Redesigning a minibinder against QueD

The target was an archaeal 6-carboxytetrahydropterin synthase, QueD, or possibly one domain of it.

Target sequence: MRLCREFYFDSSHFLPNYKGKCETMHGHTYKLEIVVEGEIGNDGMVMDFHKIGDVVEKEVIDKIDHKILNDIIENPTAENIIVWVRGMLDGKLPLYSIKLWEGKGKWAELVCR

Starting binder sequence: RRHHRFRRLTARERRAFRRFGRLAEEHLGMPLERFERAIEAAQRAPKNLIKLNVLANEVMEEIEERGIEAPELLAARAETNRILMRVL

The two are predicted to dock like this:
């Protein structure tokens, strides 16, 4: 059984010489989807949704929301943000997958096996 | 690594963002109120300049998606980007 929690954060970053332009301050409202996997327990739950929320807020969102990502993540592409998120959550949640949206129709996904 | 200053915008800088917002409304139909709220939020708490930058990027995504040629809007974006590079 899989459970999903969704999170939103606003962050900025810069990429030197993007598309032949000088430095531009990029910024997105990101959507982060965290999927955990487990068996239904005796209380009828795989995990409390509030626990998933508390862990992700503390270990991820609080560190990157309203921040310049370059101060936290070297080369903050969607792919590298996801790898960083996996590292922050590793051993804290039974992760199945991480998905990050960089606005409408633009997403990257890591299946954690 | 850059030292980010997260300071309040000057009156001149706020006028540049308002001009950008008016051009975004004219060319894209995005409500100018979104820019006014983001500017006011940044004046209350400078970390909210992050949200103002997100809004500016949304304008650029709409230009690209629609294929709009709007030189005045692009020039206003360039000016606001220079401001953001100084204050973030």
């Amino acid at each position: 059984m899989r459970l999903c929690r969704e999170f939103y954060f606003d962050s900025s970053h810069f990429l030197p010489n993007y598309k032949g332009k000088c430095e531009t301050m990029h910024g997105h409202t990101y959507k982060l989807e965290i999927v955990v996997e487990g068996e239904i327990g005796n209380d009828g739950m795989v995990m409390d949704f509030h626990k998933i929320g508390d862990v992700v807020e503390k270990e991820v969102i609080d560190k990157i929301d309203h921040k310049i990502l370059n101060d936290i993540i070297e080369n903050p592409t969607a792919e590298n943000i996801i790898v960083w998120v996996r590292g922050m959550l590793d051993g804290k949640l039974p992760l199945y997958s991480i998905k990050l949206w960089e606005g409408k129709g633009k997403w990257a996904e890591l299946v954690c096996r | 690594r850059r030292h980010h200053r997260f300071r309040r915008l000057t009156a001149r800088e706020r006028r540049a963002f308002r001009r950008f917002g008016r051009l975004a409304e004219e060319h894209l139909g995005m409500p100018l109120e979104r820019f006014e709220r983001a500017i006011e939020a940044a004046q209350r708490a400078p970390k909210n300049l992050i949200k103002l930058n997100v809004l500016a990027n949304e304008v650029m995504e709409e230009i690209e998606e629609r294929g709009i040629e709007a030189p005045e809007l692009l020039a206003a974006r360039a000016e606001t980007n220079r401001i953001l590079m100084r204050v973030l």

Binding was never measured, and all structures and outcomes here are computed predictions.

The first trial, Lys51Asn in the binder's third helix, was predicted to bind more tightly. Lysine had formed a salt bridge with target Asp10, whereas asparagine hydrogen-bonded to both Asp10 and His66. A short amide, able to donate and accept hydrogen bonds, apparently suited this pair better than a long, charged chain. This became the working design.

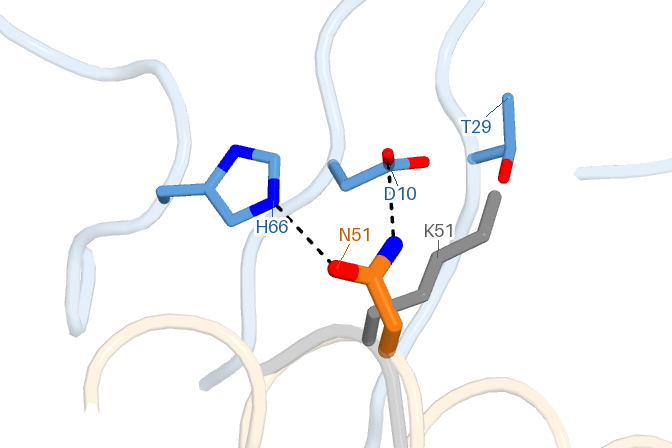
Lys51Asn, with the old side chain gray, the new one orange, and target Asp10, Thr29 and His66 blue. Here and below, any dashes link polar atoms that lie close in one sampled model; the description keeps to bonds found in a majority of the models.

Asn57Ser, further along that helix, also tightened predicted binding and was kept. Both residues lay against target Gly27 and hydrogen-bonded to its backbone, so the contacts did not explain the gain. Perhaps serine made the same bond with less crowding.

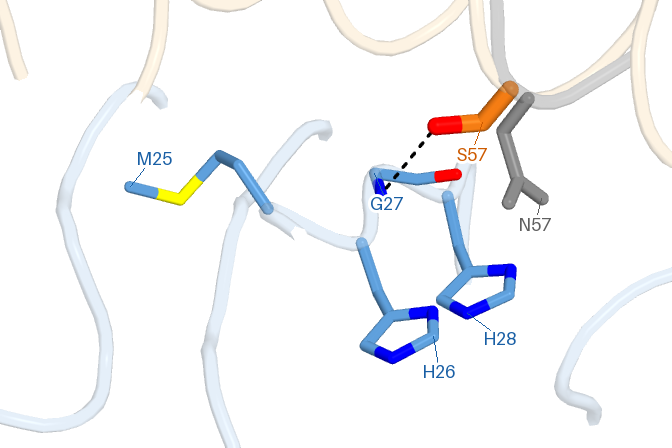
Asn57Ser beside target His26, Gly27 and His28.

With Ile50Gln, the binder was predicted to bind far more weakly. Isoleucine, in the third helix, had rested against target Asp10, Ser11 and His66, and the variant could not be placed reliably on the target. Despite those polar neighbors, the position seemed to need a nonpolar shape. Ile50 stayed.

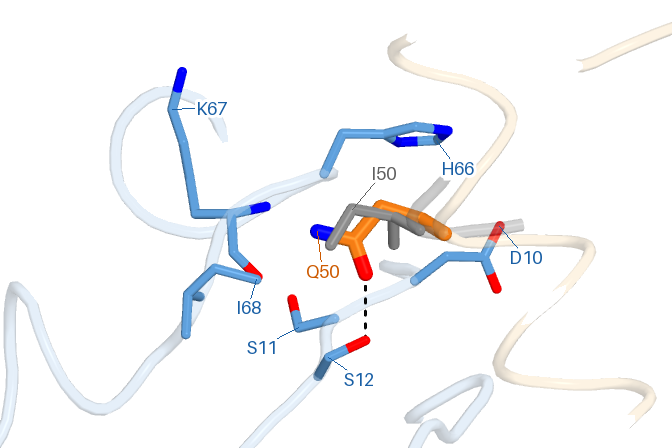
Ile50Gln among target Asp10, Ser11 and His66.

Met85Arg, in the fourth helix, weakened predicted binding and was dropped. Arginine preserved methionine's contacts with target Glu23 and Met25, adding a salt bridge to Glu23 and a hydrogen bond to its backbone. Those additions may not have repaid the cost of drawing charged groups away from water.

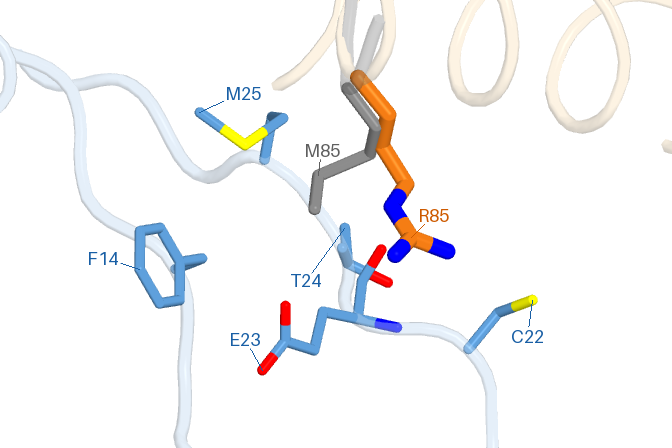
Met85Arg near target Glu23 and Met25.

Asn53Val/Met85Lys left predicted binding about the same. In the third helix, valine gave up asparagine's hydrogen bonds to target Ser12 and the backbone of Met25 and His26, and simply leaned on the latter two. Lysine touched target Thr24 instead of Glu23 and Met25. Elsewhere, binder His4 and Phe6 gained contacts while Asn51 lost its bond to target Asp10. Gains and losses may have canceled, and neither replacement was adopted.

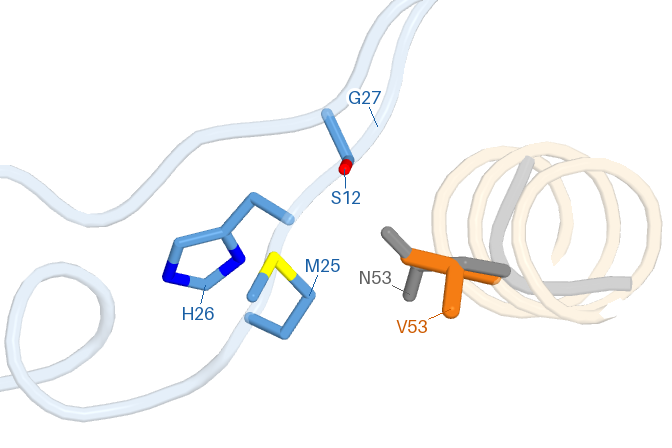
Asn53Val with target Ser12, Met25 and His26.

The Val54Leu variant was predicted to bind more weakly. Valine sat in the third helix against target Gly27 and His28, and leucine kept those contacts while also reaching Asp10. The extra bulk probably fitted poorly so close to the target's backbone, and valine remained.

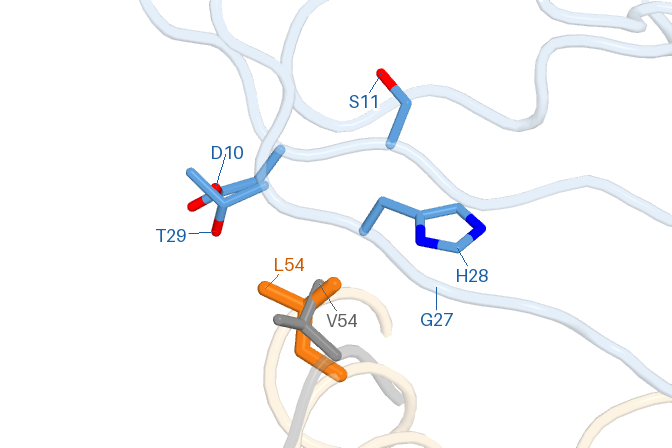
Val54Leu facing target Asp10, Gly27 and His28.

Ile50Leu caused a large drop in predicted binding and was discarded. Leucine still touched target His66 but exchanged Asp10 and Ser11 for Lys67, and binder Asn53 lost its bond to the target's His26 backbone. Since leucine and isoleucine are both nonpolar and equal in size, the place where the side chain branches appeared to matter.

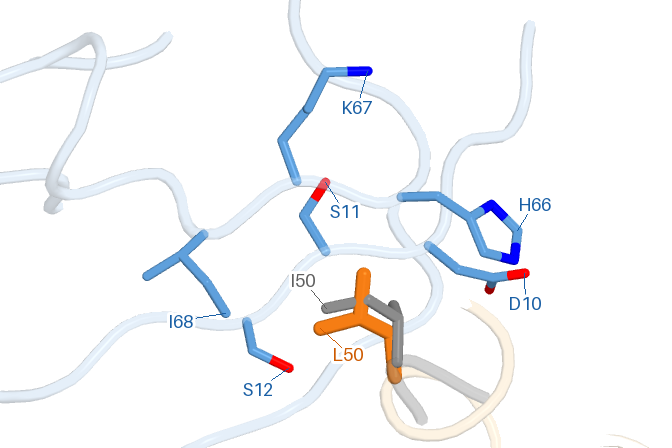
Ile50Leu among target Asp10, Ser11, His66 and Lys67.

Predicted binding was essentially unchanged by Phe6Met, in the loop near the binder's amino terminus. Either side chain rested on target Ile68, suggesting that this contact did not require an aromatic ring. A salt bridge from binder Glu61 to target Lys106 disappeared. The working design kept Phe6.

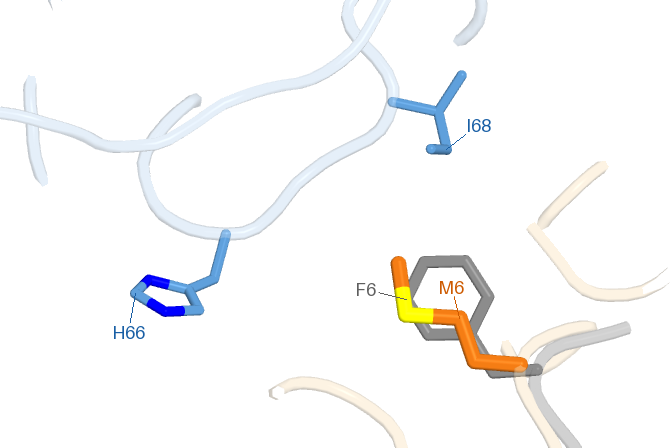
Phe6Met near target His66 and Ile68.

Together, Asn53Met/Ser57Lys were predicted to weaken binding. Methionine lay against target Ser12, Met25 and Ile68 without asparagine's hydrogen bonds. Lysine left target Gly27 to bond with His26 and touch His28. Losing the bonds to the target's backbone may have hurt, though neither replacement could be blamed alone. Both were set aside.

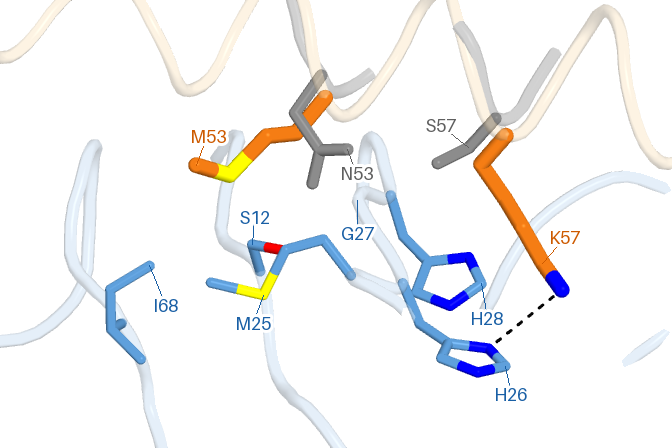
Asn53Met/Ser57Lys with target Ser12, Met25, His26, Gly27 and His28.

His3Arg made no appreciable difference to predicted binding and was not retained. This loop histidine had only grazed target Asp71, and arginine found no lasting partner. The salt bridge between binder Glu61 and target Lys106 again vanished without evident cost.

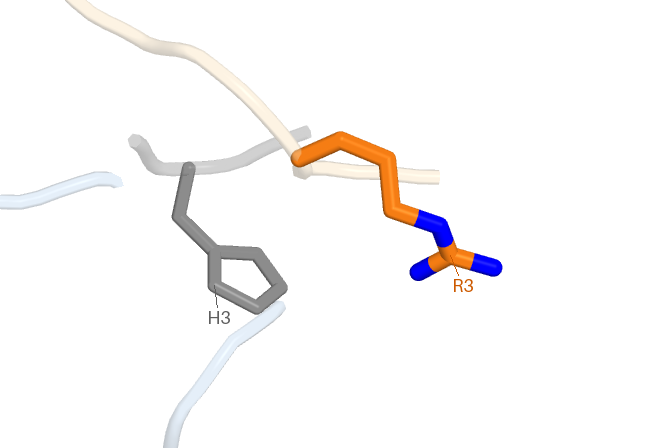
His3Arg, with the old binder laid onto the new pose and no target residue close enough to draw.

Next came Asn51Ile, which was predicted to bind more weakly. Isoleucine still touched target Asp10 and His66, but its side chain could not hydrogen-bond to them, the likely reason for the decline. Binder Asn48 picked up a bond to target His66, while binder Glu61 lost its salt bridge. Asn51 stayed.

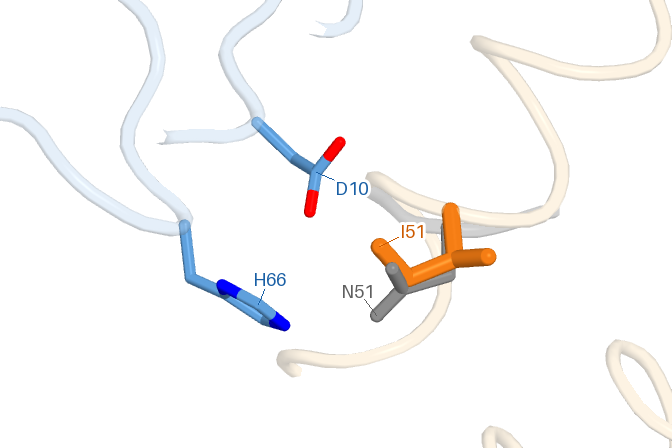
Asn51Ile beside target Asp10 and His66.

The His3Tyr variant was predicted to bind about as tightly as the working design, which stood unchanged. Tyrosine brushed target Asp71 just as histidine had, again suggesting that this loop position contributed little.

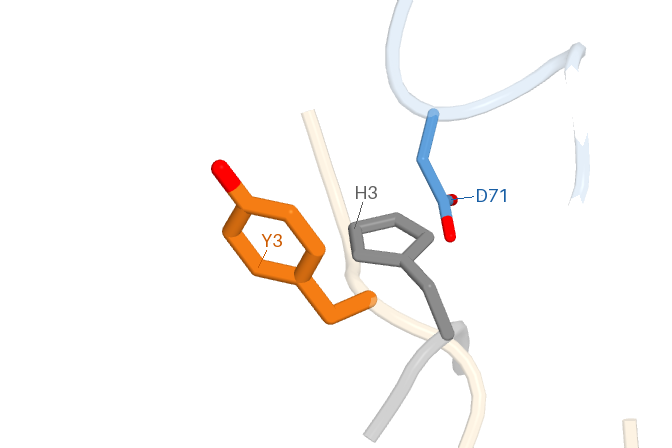
His3Tyr near target Asp71.

With Arg77Met/Arg82Ala, in the fourth helix, the binder was predicted to bind more tightly, and both replacements were carried forward. Arg77 had only skimmed target Thr24 and Met25, while Arg82 and both new residues had no steady target contact. Binder Asn53 switched a backbone bond from target His26 to Gly27, binder Met85 reached target Thr24, and binder Asn81 released the target's Glu23 backbone. The benefit may have been indirect, through how the helices settled, and could not be assigned to either replacement.

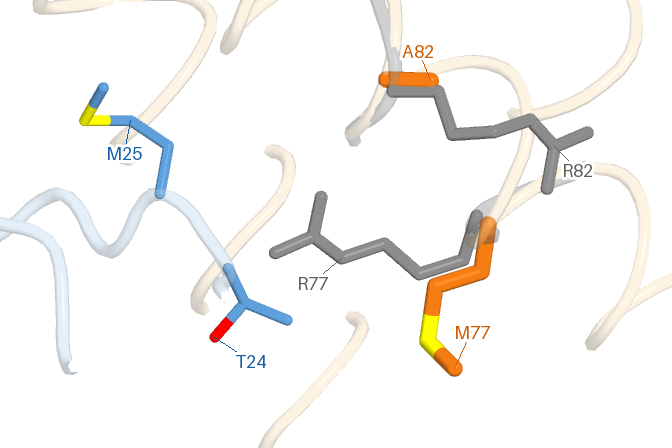
Arg77Met/Arg82Ala with target Thr24 and Met25.

Against this new working design, Asn51His/Ser57Asn weakened predicted binding and was dropped. Histidine kept the hydrogen bond to target Asp10 but not the one to His66. Asparagine held the target's Gly27 backbone and added a bond to His26, while binder Asn81 lost its bond to target Met25. The result agreed with the earlier preferences for Asn51 and Ser57 without separating them.

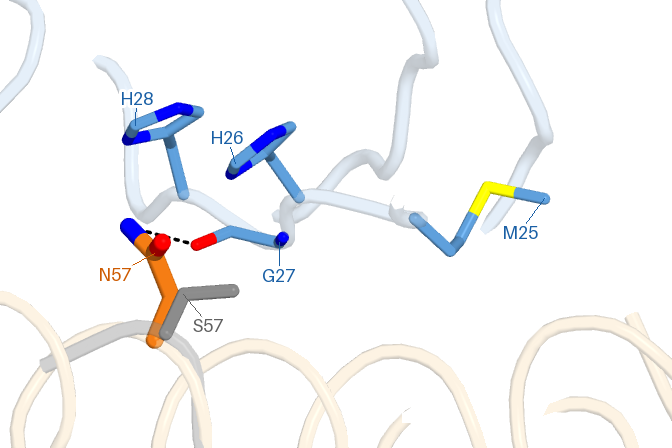
Ser57Asn beside target His26 and Gly27.

Val54Leu was then tried in the new background, where it was predicted to bind far more weakly. Leucine again added target Asp10 to valine's contacts with Gly27 and His28, and binder Met85 gained target Phe14. Crowding remained plausible, although the contacts did not explain the larger penalty. Valine was retained.

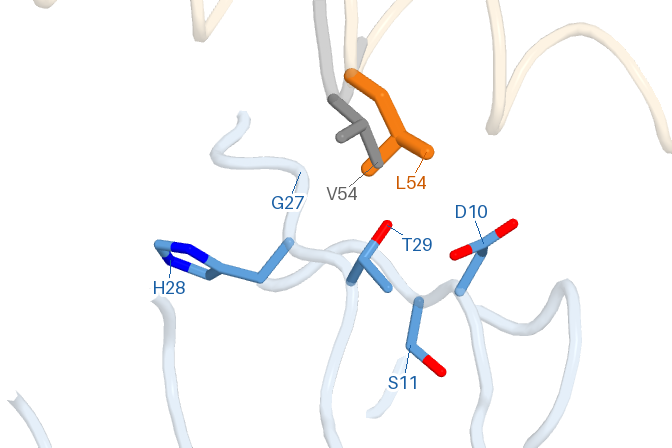
Val54Leu with target Asp10, Gly27 and His28.

Weaker predicted binding followed Met60Arg/Glu61Gln, in the third helix. Methionine had made only glancing contact with target Met25 and His26, whereas arginine met Thr24 and bonded to the Met25 backbone. Glutamine kept glutamate's faint contact with target Lys106 but lost His28. Binder Asn53 shifted its bond from target Gly27 back to His26. The contacts offered no clear cause, and the pair was discarded.

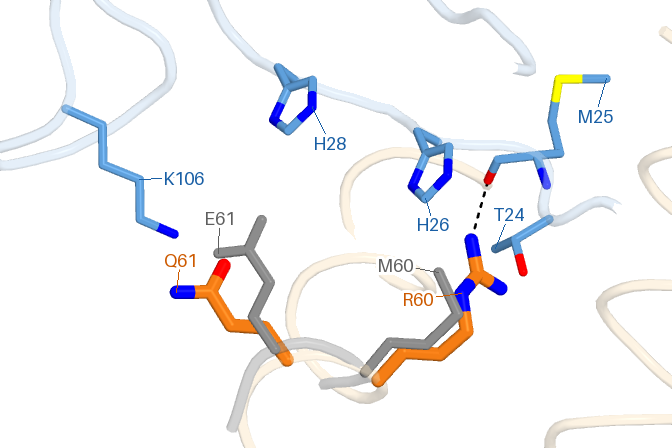
Met60Arg/Glu61Gln near target Thr24, Met25, His28 and Lys106.

Asn53Leu/Leu88Val was predicted to bind much more weakly and was not kept. Asn53 had hydrogen-bonded to target Ser12 and the backbone of Met25 and Gly27, while Leu88, at the binder's tail, had covered target Met25 and Ile68. The variant had no dependable placement, so lost hydrogen bonds, reduced nonpolar contact or both could have been responsible.

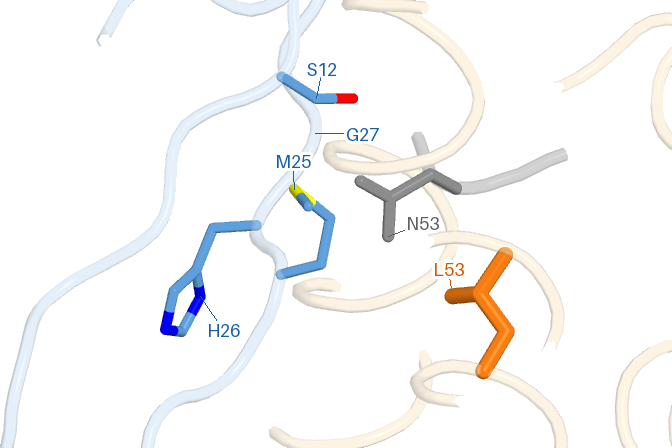
Asn53Leu, laid onto the earlier design's pose, with target Ser12, Met25 and Gly27.

Predicted binding fell sharply with Glu61Gln/Asn81His, and neither replacement was adopted. Glutamine only brushed target Lys106. In the fourth helix, histidine preserved asparagine's contact with target Thr24 and its bond to the Met25 backbone. However, binder Asn53 lost its hold on target Met25 and its bond to Gly27. The larger ring may have disturbed that network, though it was never tested alone.

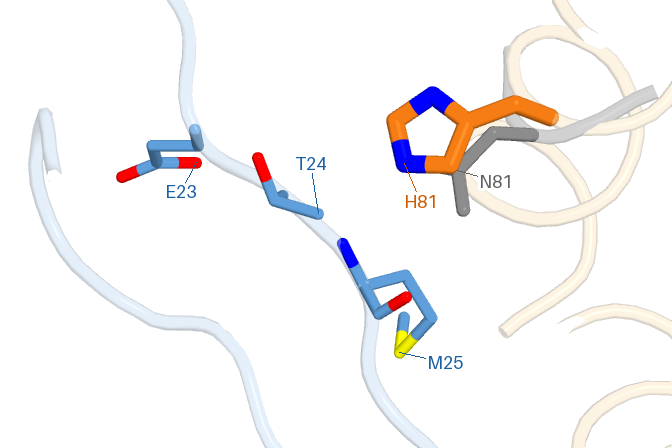
Asn81His beside target Glu23, Thr24 and Met25.

The best design overall carried Lys51Asn/Asn57Ser/Arg77Met/Arg82Ala. It was predicted to bind far more tightly than the starting binder, with a confidently modelled interface.

Final binder sequence: RRHHRFRRLTARERRAFRRFGRLAEEHLGMPLERFERAIEAAQRAPKNLINLNVLASEVMEEIEERGIEAPELLAAMAETNAILMRVL

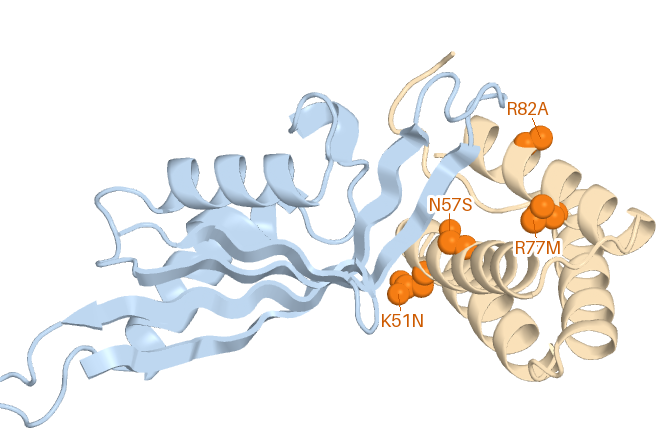
The whole final complex, with the target pale blue, the binder pale orange and side chains that differ from the start as orange spheres.

For this target, the predictions favored compact side chains on the binder's third helix: Ile50 against target Asp10, Ser11 and His66, Asn51 hydrogen-bonding to target Asp10 and His66, and small Val54 and Ser57 against target Gly27. Binder Asn53 and Asn81 supplied short amides that bonded to the target's backbone, although both were changed only in paired trials, and one pair containing Val53 was tolerated. Nonpolar binder residues completed the interface, with Leu84, Met85 and Leu88 on target Met25, and Phe6 and Leu88 on target Ile68. Replacing the peripheral Arg77 and Arg82 together with uncharged residues was also favored.

The predictions argued against glutamine or leucine at binder position 50, a nonpolar residue at 51, extra bulk at 54 or 57, and arginine at 85. Longer side chains often added contacts while weakening predicted binding, so a close fit appeared to count for more than reach.